The target is 6,7-dimethyl-8-ribityllumazine synthase from Gammaproteobacteria, an enzyme of riboflavin biosynthesis. The site spans helices, a strand and adjoining loops, with hydrophobic side chains alongside several charged ones.

Target sequence: MNDAPDFKDCFNNIAKKKILIVSTTWNKDLLSPLMDVITKTANDHKVDHEISFCPGSLELAASIIRAKPDQYDGVLAIGLVIRGDTPHFKLVSKQSFQDLASVALEFHSTPLINGVLTVDNKVQAEERINPEKMNKGKEFIESLFQMMSS

The starting design is an 80-residue minibinder: MSDFEARLRSPDGELLEARRREHDGEVIGLALKRDRDGRLWYRLLVGDDSFRAPAPAGFTERTFARAWRRAFQFVVYYNN

Computed backbone of the complex, before any changes:
Amino acid sequence: MNDAPDFKDCFNNIAKKKILIVSTTWNKDLLSPLMDVITKTANDHKVDHEISFCPGSLELAASIIRAKPDQYDGVLAIGLVIRGDTPHFKLVSKQSFQDLASVALEFHSTPLINGVLTVDNKVQAEERINPEKMNKGKEFIESLFQMMSS
Amino acid sequence: MSDFEARLRSPDGELLEARRREHDGEVIGLALKRDRDGRLWYRLLVGDDSFRAPAPAGFTERTFARAWRRAFQFVVYYNN
């Protein structure tokens, strides 16, 4: 049963497609292993990618819009909001979600994955990011590939 | 009238279209509304949370169906 290849290796017609990845500089050191998984997975599937950065999770939506997301086959937003490290944690988390949802609705022809992690502490962040634990980076990029598949 | 339907009929505009679906015990819905100035807005409902987003002028039923599919996917694929 476990002879299956990588989960979702049946992503149809994604090779040579192009994705936009927008990530935050806030918490970039914690996010780095997750970004490495994302870029490796995109390369493994021969999906072209461009990466841009913005300051924090509240700037992700505007940064995506400025990058003209309809020119890409998929978009991945990456950020990390930790309670205690981020003033107004609940407001930032909710507003970031709302702004990204608005982008997804305005640019409904281009898949958008919300990869903003919102956690109570650094331990929870590290568990989600760690490739040997929850490995959320792989989950995010594979979800995007599934939405991009025809 | 359910709480979901009451939330869709809030006083911020005329309800033009709506879709809903339950996922993992939570109701996800999208409504297209028109305000008194004729501007179109989406209202996205995710459980107890409600969000507004601008909608394009001049909607079609196909445009709404696509927006609904994207809204549902956006919510469902969000897994913290």

All structures and binding outcomes here come from computation, not measurement.

At the start, the binder's second helix lays Phe74 against the target's Phe97, Leu100, Ala101 and Ala104, while its fourth strand covers target Phe97, Gln98 and Ser102. Each design is made from, and compared with, the best so far, called the template.

What does W41F/R43Y do in the binder's third strand?

Prediction: The design ranks about level with the template, which stays. Neither position has a steady contact with the target before or after, which probably explains the indifference.

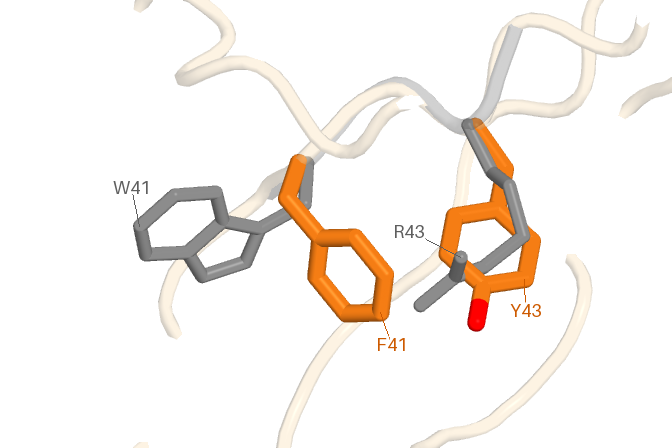
W41F/R43Y, with old side chains in gray and new ones in orange; target residues, blue in the close-ups, are too distant to appear here. Only one of the repeated predictions is pictured each time, with dashes for its possible hydrogen bonds; the text follows the consensus of the predictions, so the two can differ.

What follows from R21A, in the first strand?

Prediction: The design is more likely to bind, by the model, and becomes the template. Binder Arg21 has no lasting partner, whereas Ala21 rests on the target's Ala4. Binder Arg19 now meets target Asp3, and the backbone of binder Arg20 hydrogen-bonds to that same residue. A small side chain seems to let the target's N-terminal tail lie along the strand.

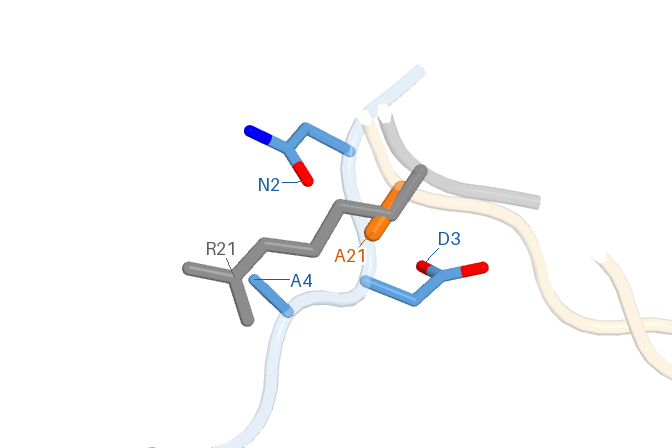
R21A beside target Asn2, Asp3 and Ala4.

How does L32I/A53L, in the second and fourth strands, fare?

Prediction: It ranks higher, and both changes are kept. Binder Ala53 reaches only target Ser102, but leucine also reaches Gln98 and Ala101, and the neighboring binder Arg52 gains a backbone hydrogen bond to Gln98. Position 32 stays out of contact, so fuller coverage of the target helix is the likelier cause, though the changes are not tested apart.

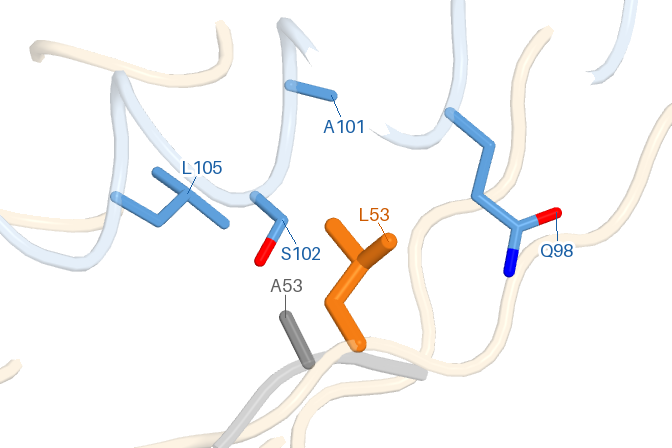
A53L with target Gln98, Ala101, Ser102 and Leu105.

What about F51N/R69E, in the fourth strand and second helix?

Prediction: Predicted binding is reduced, and the template stands. Binder Phe51 lies across target Lys94, Phe97 and Gln98. Asparagine hydrogen-bonds to Lys94 but lets go of Phe97, while binder position 69 touches target Pro5 either way. The new polar bond may be poor payment for lost aromatic packing.

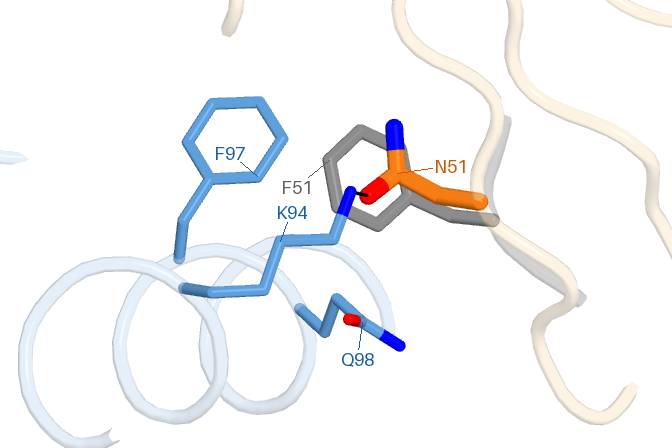
F51N with target Lys94, Phe97 and Gln98.

Where does A21L/F51M, with two hydrophobic replacements, rank?

Prediction: It scores below the template. Binder Met51 keeps target Phe97 and Gln98 but loses Lys94. Binder Leu21 loses target Ala4, and its neighbors' contacts with target Asp3 disappear. Both changes may contribute, but leucine, like arginine, looks too large for position 21.

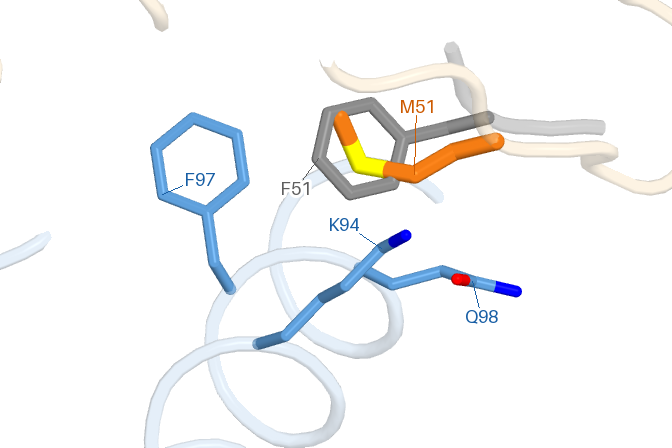
F51M with target Lys94, Phe97 and Gln98.

What happens with R70Y/N79W, in the second helix and the loop after it?

Prediction: The result is a predicted loss. Binder Tyr70 preserves arginine's hydrogen bond to the backbone of target His108 and spreads along that loop. Binder Trp79, however, finds no steady partner, giving up hydrogen bonds to target Lys136 and Glu139. A bulky ring plausibly suits this charged patch poorly, although position 70 could share the blame.

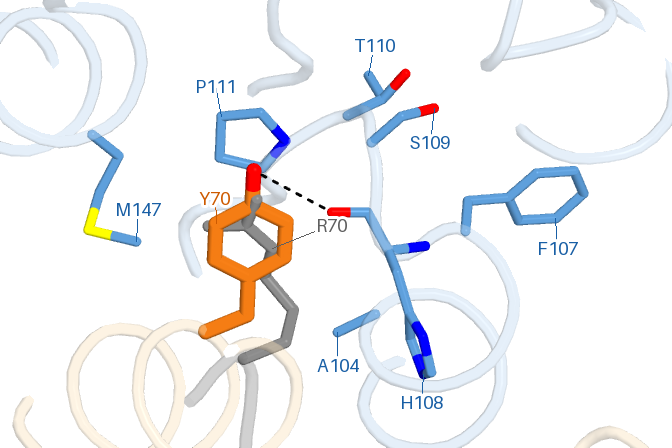
R70Y with target His108, Ser109, Thr110, Pro111 and Met147.

How do the two leucines of Y42L/R52L affect the third and fourth strands?

Prediction: The design ranks lower and is set aside. Binder Leu42 still meets target Leu105, as tyrosine does, but binder Leu52 only grazes target Gln98 and the backbone hydrogen bond is gone. Leucine has the same backbone groups as arginine, so the loss suggests a shift of the strand.

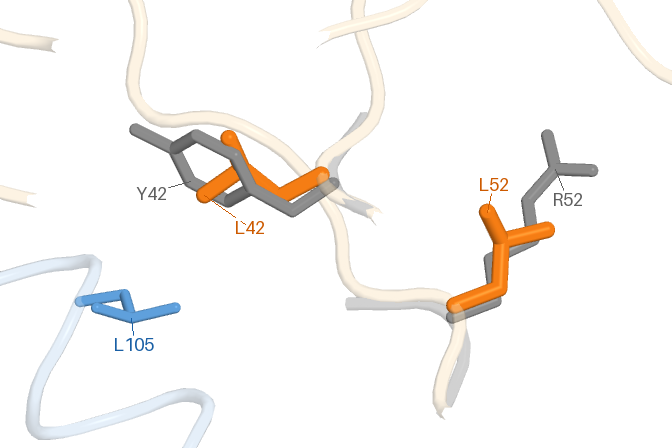
Y42L/R52L with target Leu105.

Does R20I, in the first strand, make a difference?

Prediction: Predicted binding is essentially unchanged, and the template keeps arginine. Either residue leans on target Met1 and hydrogen-bonds to target Asp3 through its own backbone, so the side chain appears to matter little.

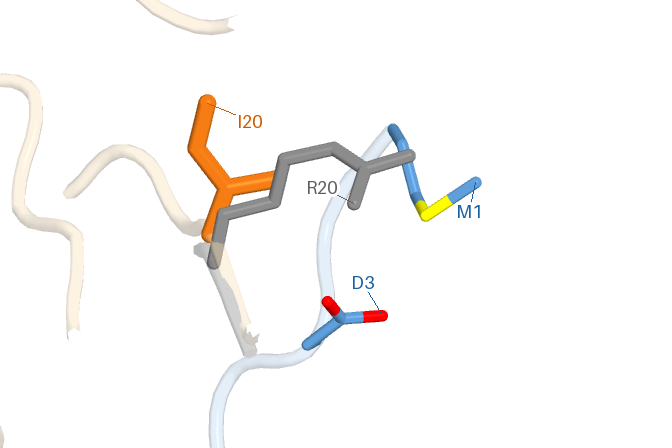
R20I with target Met1 and Asp3.

What comes of A67V/Y78A, which enlarges a helix residue and trims a loop residue?

Prediction: A predicted gain makes this the new template. Binder Val67 sits against target Leu105 and His108, which alanine only brushes, and binder Leu53 now reaches Leu105 too. Binder Ala78 keeps target Asn114 but gives up Phe97. Snugger packing around Leu105 may be responsible, though removing the tyrosine could also help.

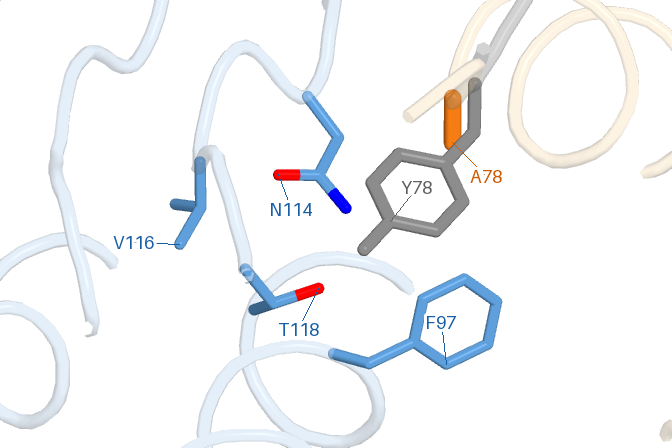
Y78A with target Phe97, Asn114, Val116 and Thr118.

How does the second helix respond to F74L/V76I?

Prediction: The design scores about even with the template and is not adopted. Binder Leu74 retains target Phe97, Ala101 and Asn114 but loses Leu100 and Ala104, and binder position 76 loses a faint touch on target Phe7. Binder Leu44 now meets Phe97, perhaps compensating for the smaller side chain at 74.

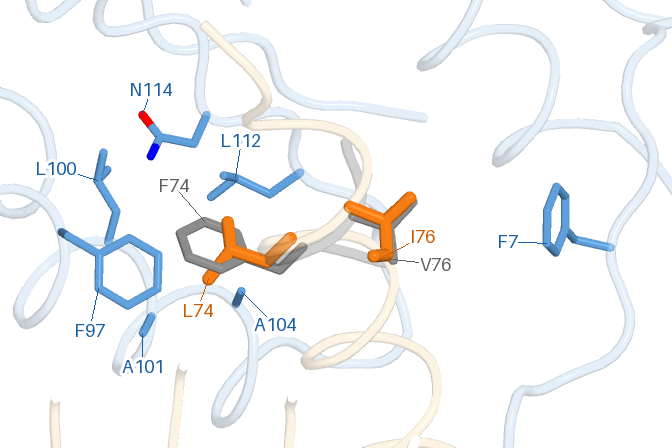
F74L/V76I with target Phe7, Phe97, Leu100, Ala101, Ala104 and Asn114.

And L30V/L53F, in the second and fourth strands?

Prediction: By the model, this design is far less likely to bind. Binder Phe53 touches the same target residues as leucine, and binder Val30 loses only a marginal contact with target Leu105. Elsewhere, the binder's Val46, Ala78 and Asn79 lose contacts with target Phe97, Asn114 and Lys136, respectively. The ring may push the binder out of place, but its effect is not isolated.

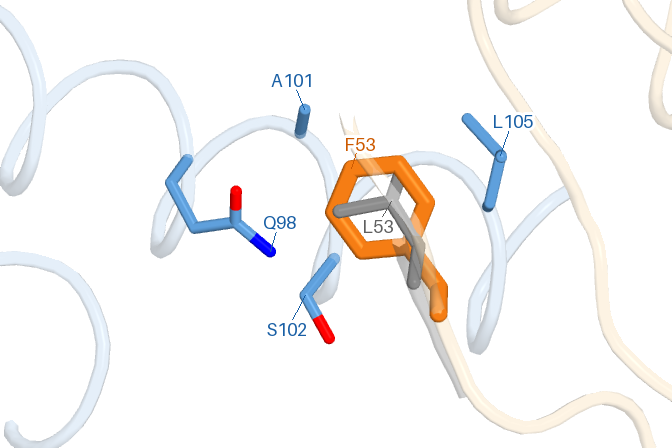
L53F with target Gln98, Ala101, Ser102 and Leu105.

What does R20I/N79D bring to the first strand and the C-terminal loop?

Prediction: Predicted binding is improved, and both changes enter the template. Where binder Asn79 offers a backbone hydrogen bond to target Lys136, aspartate forms salt bridges with the target's Arg128 and Lys136 and nestles against its Leu117 and Phe140. R20I preserves its contacts and is neutral alone on an earlier template, so the matching of charges probably accounts for the gain.

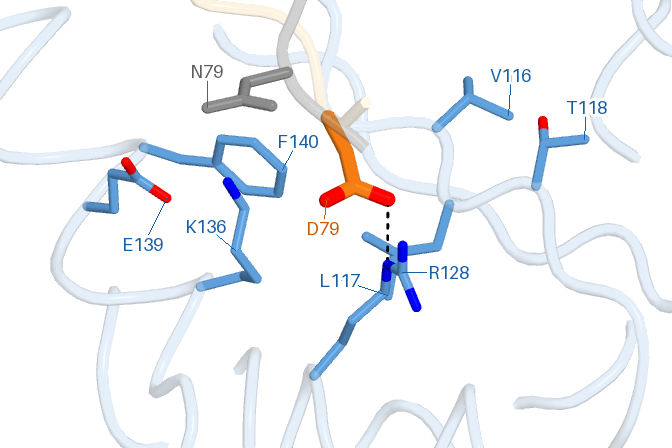
N79D with target Leu117, Arg128, Lys136 and Phe140.

What is the effect of R69K, which keeps a positive charge on the second helix?

Prediction: The ranking hardly moves, and the template stays. Lysine keeps the contact with target Pro5 but lacks arginine's hydrogen bond to the backbone of target Asp6. That bond appears dispensable.

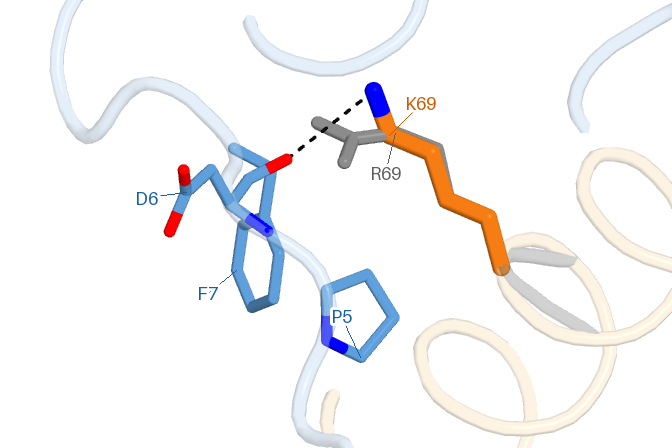
R69K with target Pro5, Asp6 and Phe7.

What if another change in that helix joins it, giving T63L/R69K?

Prediction: The design scores far below the template, and the model cannot place it on the target with confidence. In the template, Thr63 only skims target His108. Since R69K alone is tolerated, suspicion falls on T63L, but the contacts offer no explanation.

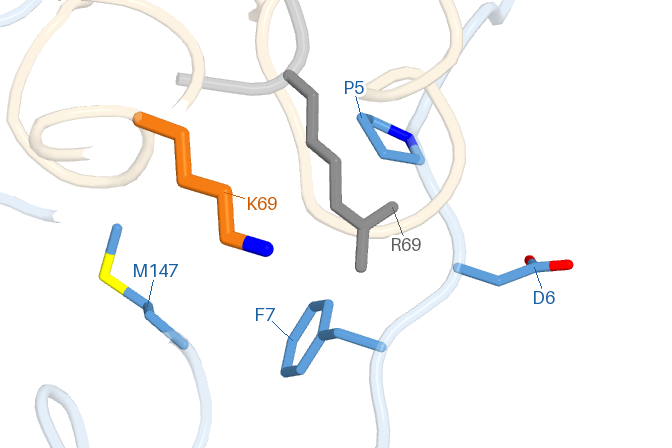
R69K, overlaid on the template's pose, with target Pro5, Asp6, Phe7 and Met147.

How does E22K/F72D, in the first strand and second helix, turn out?

Prediction: It brings a large predicted loss. Binder Phe72 lies against target Ala4, Pro5 and Phe7, and aspartate holds none of them. The binder's Arg19 and Ile20 also lose target Asp3. Binder Glu22 has just a fleeting contact with target Asn2 to lose, so the likelier cause is that the tail is deprived of a hydrophobic support.

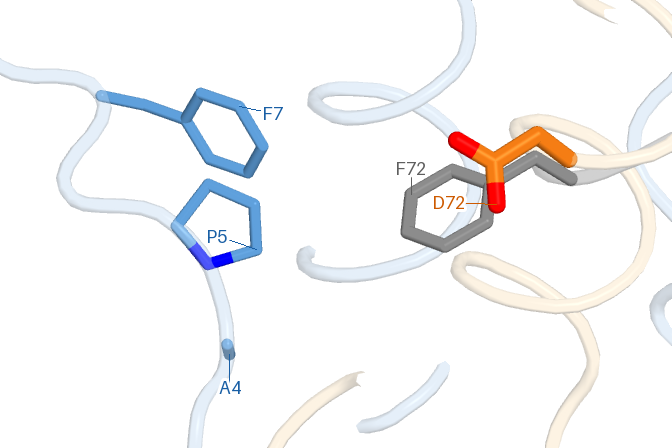
F72D with target Ala4, Pro5 and Phe7.

Where does E26L/T63L, in the second strand and second helix, land?

Prediction: It ranks about the same as the template and is not carried forward. Binder position 26 makes no steady contact in either form, while binder Leu63 settles against target His108. The contacts do not explain why T63L is tolerated in this pairing.

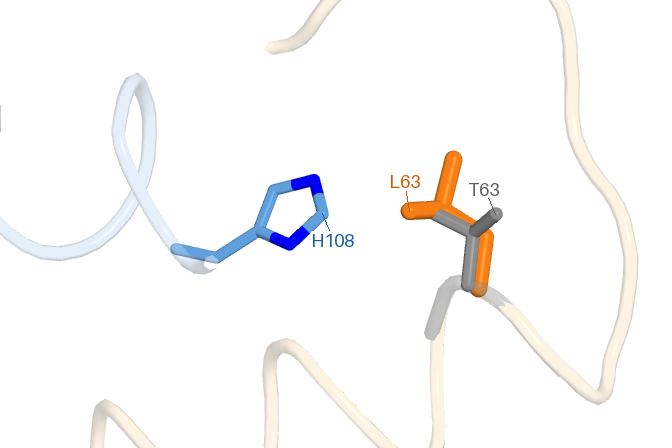
T63L with target His108.

What does R19K/R69E do on the first strand and second helix?

Prediction: There is no clear predicted gain or loss, so the template holds. Binder Lys19 still meets target Asp3, and binder Glu69 keeps target Pro5 without the bond to Asp6. This tolerance of a reversed charge points to F51N as the costly half of F51N/R69E.

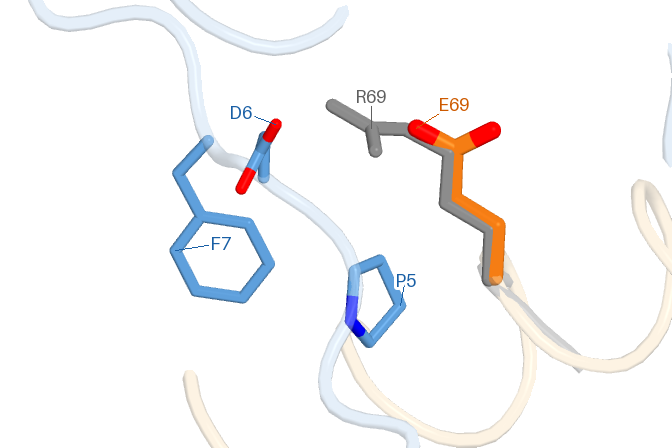
R69E with target Pro5, Asp6 and Phe7.

How does T63L fare alone?

Prediction: It ranks far lower, with no reliable placement on the target. This supports T63L as the trouble in T63L/R69K, yet its tolerance alongside E26L argues against a simple clash with target His108. The cause remains unclear.

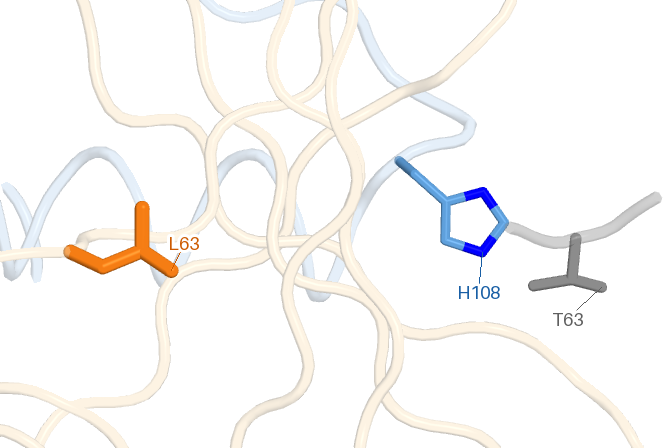
T63L, overlaid on the template's pose, with target His108.

The best design overall carries R20I/R21A/L32I/A53L/A67V/Y78A/N79D. It ranks far higher than the start, and its interface is predicted with confidence.

Final sequence: MSDFEARLRSPDGELLEARIAEHDGEVIGLAIKRDRDGRLWYRLLVGDDSFRLPAPAGFTERTFARVWRRAFQFVVYADN

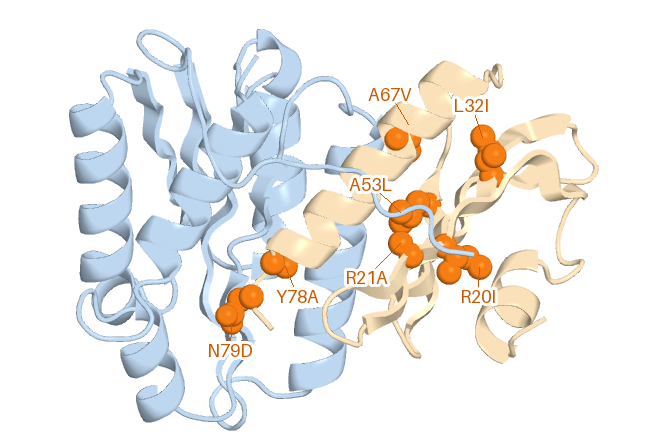
The final complex, with the target in pale blue, the binder in pale orange and side chains that differ from the start as orange spheres.

Against this target, the predictions favor hydrophobic cover, sized to fit, along the target helix from Lys94 to Leu105. On the binder, that means phenylalanine at 51, leucine at 53, valine at 67, and phenylalanine or leucine at 74. Binder Arg70 and Tyr77 add hydrogen bonds to target His108 and Gln146, respectively, though neither is tested alone.

For the target's N-terminal tail, they favor a small alanine at binder position 21, backbone pairing at 20 and an aromatic ring at 72. For the target's Arg128 and Lys136, they favor aspartate at binder position 79. Binder positions 19, 20 and 69 accept other side chains.

The changes to avoid, mostly inferred from paired changes, are bulk at binder positions 21 and 79, a ring at 53, and small polar residues at 51 or 72. Position 63 is safest left as threonine.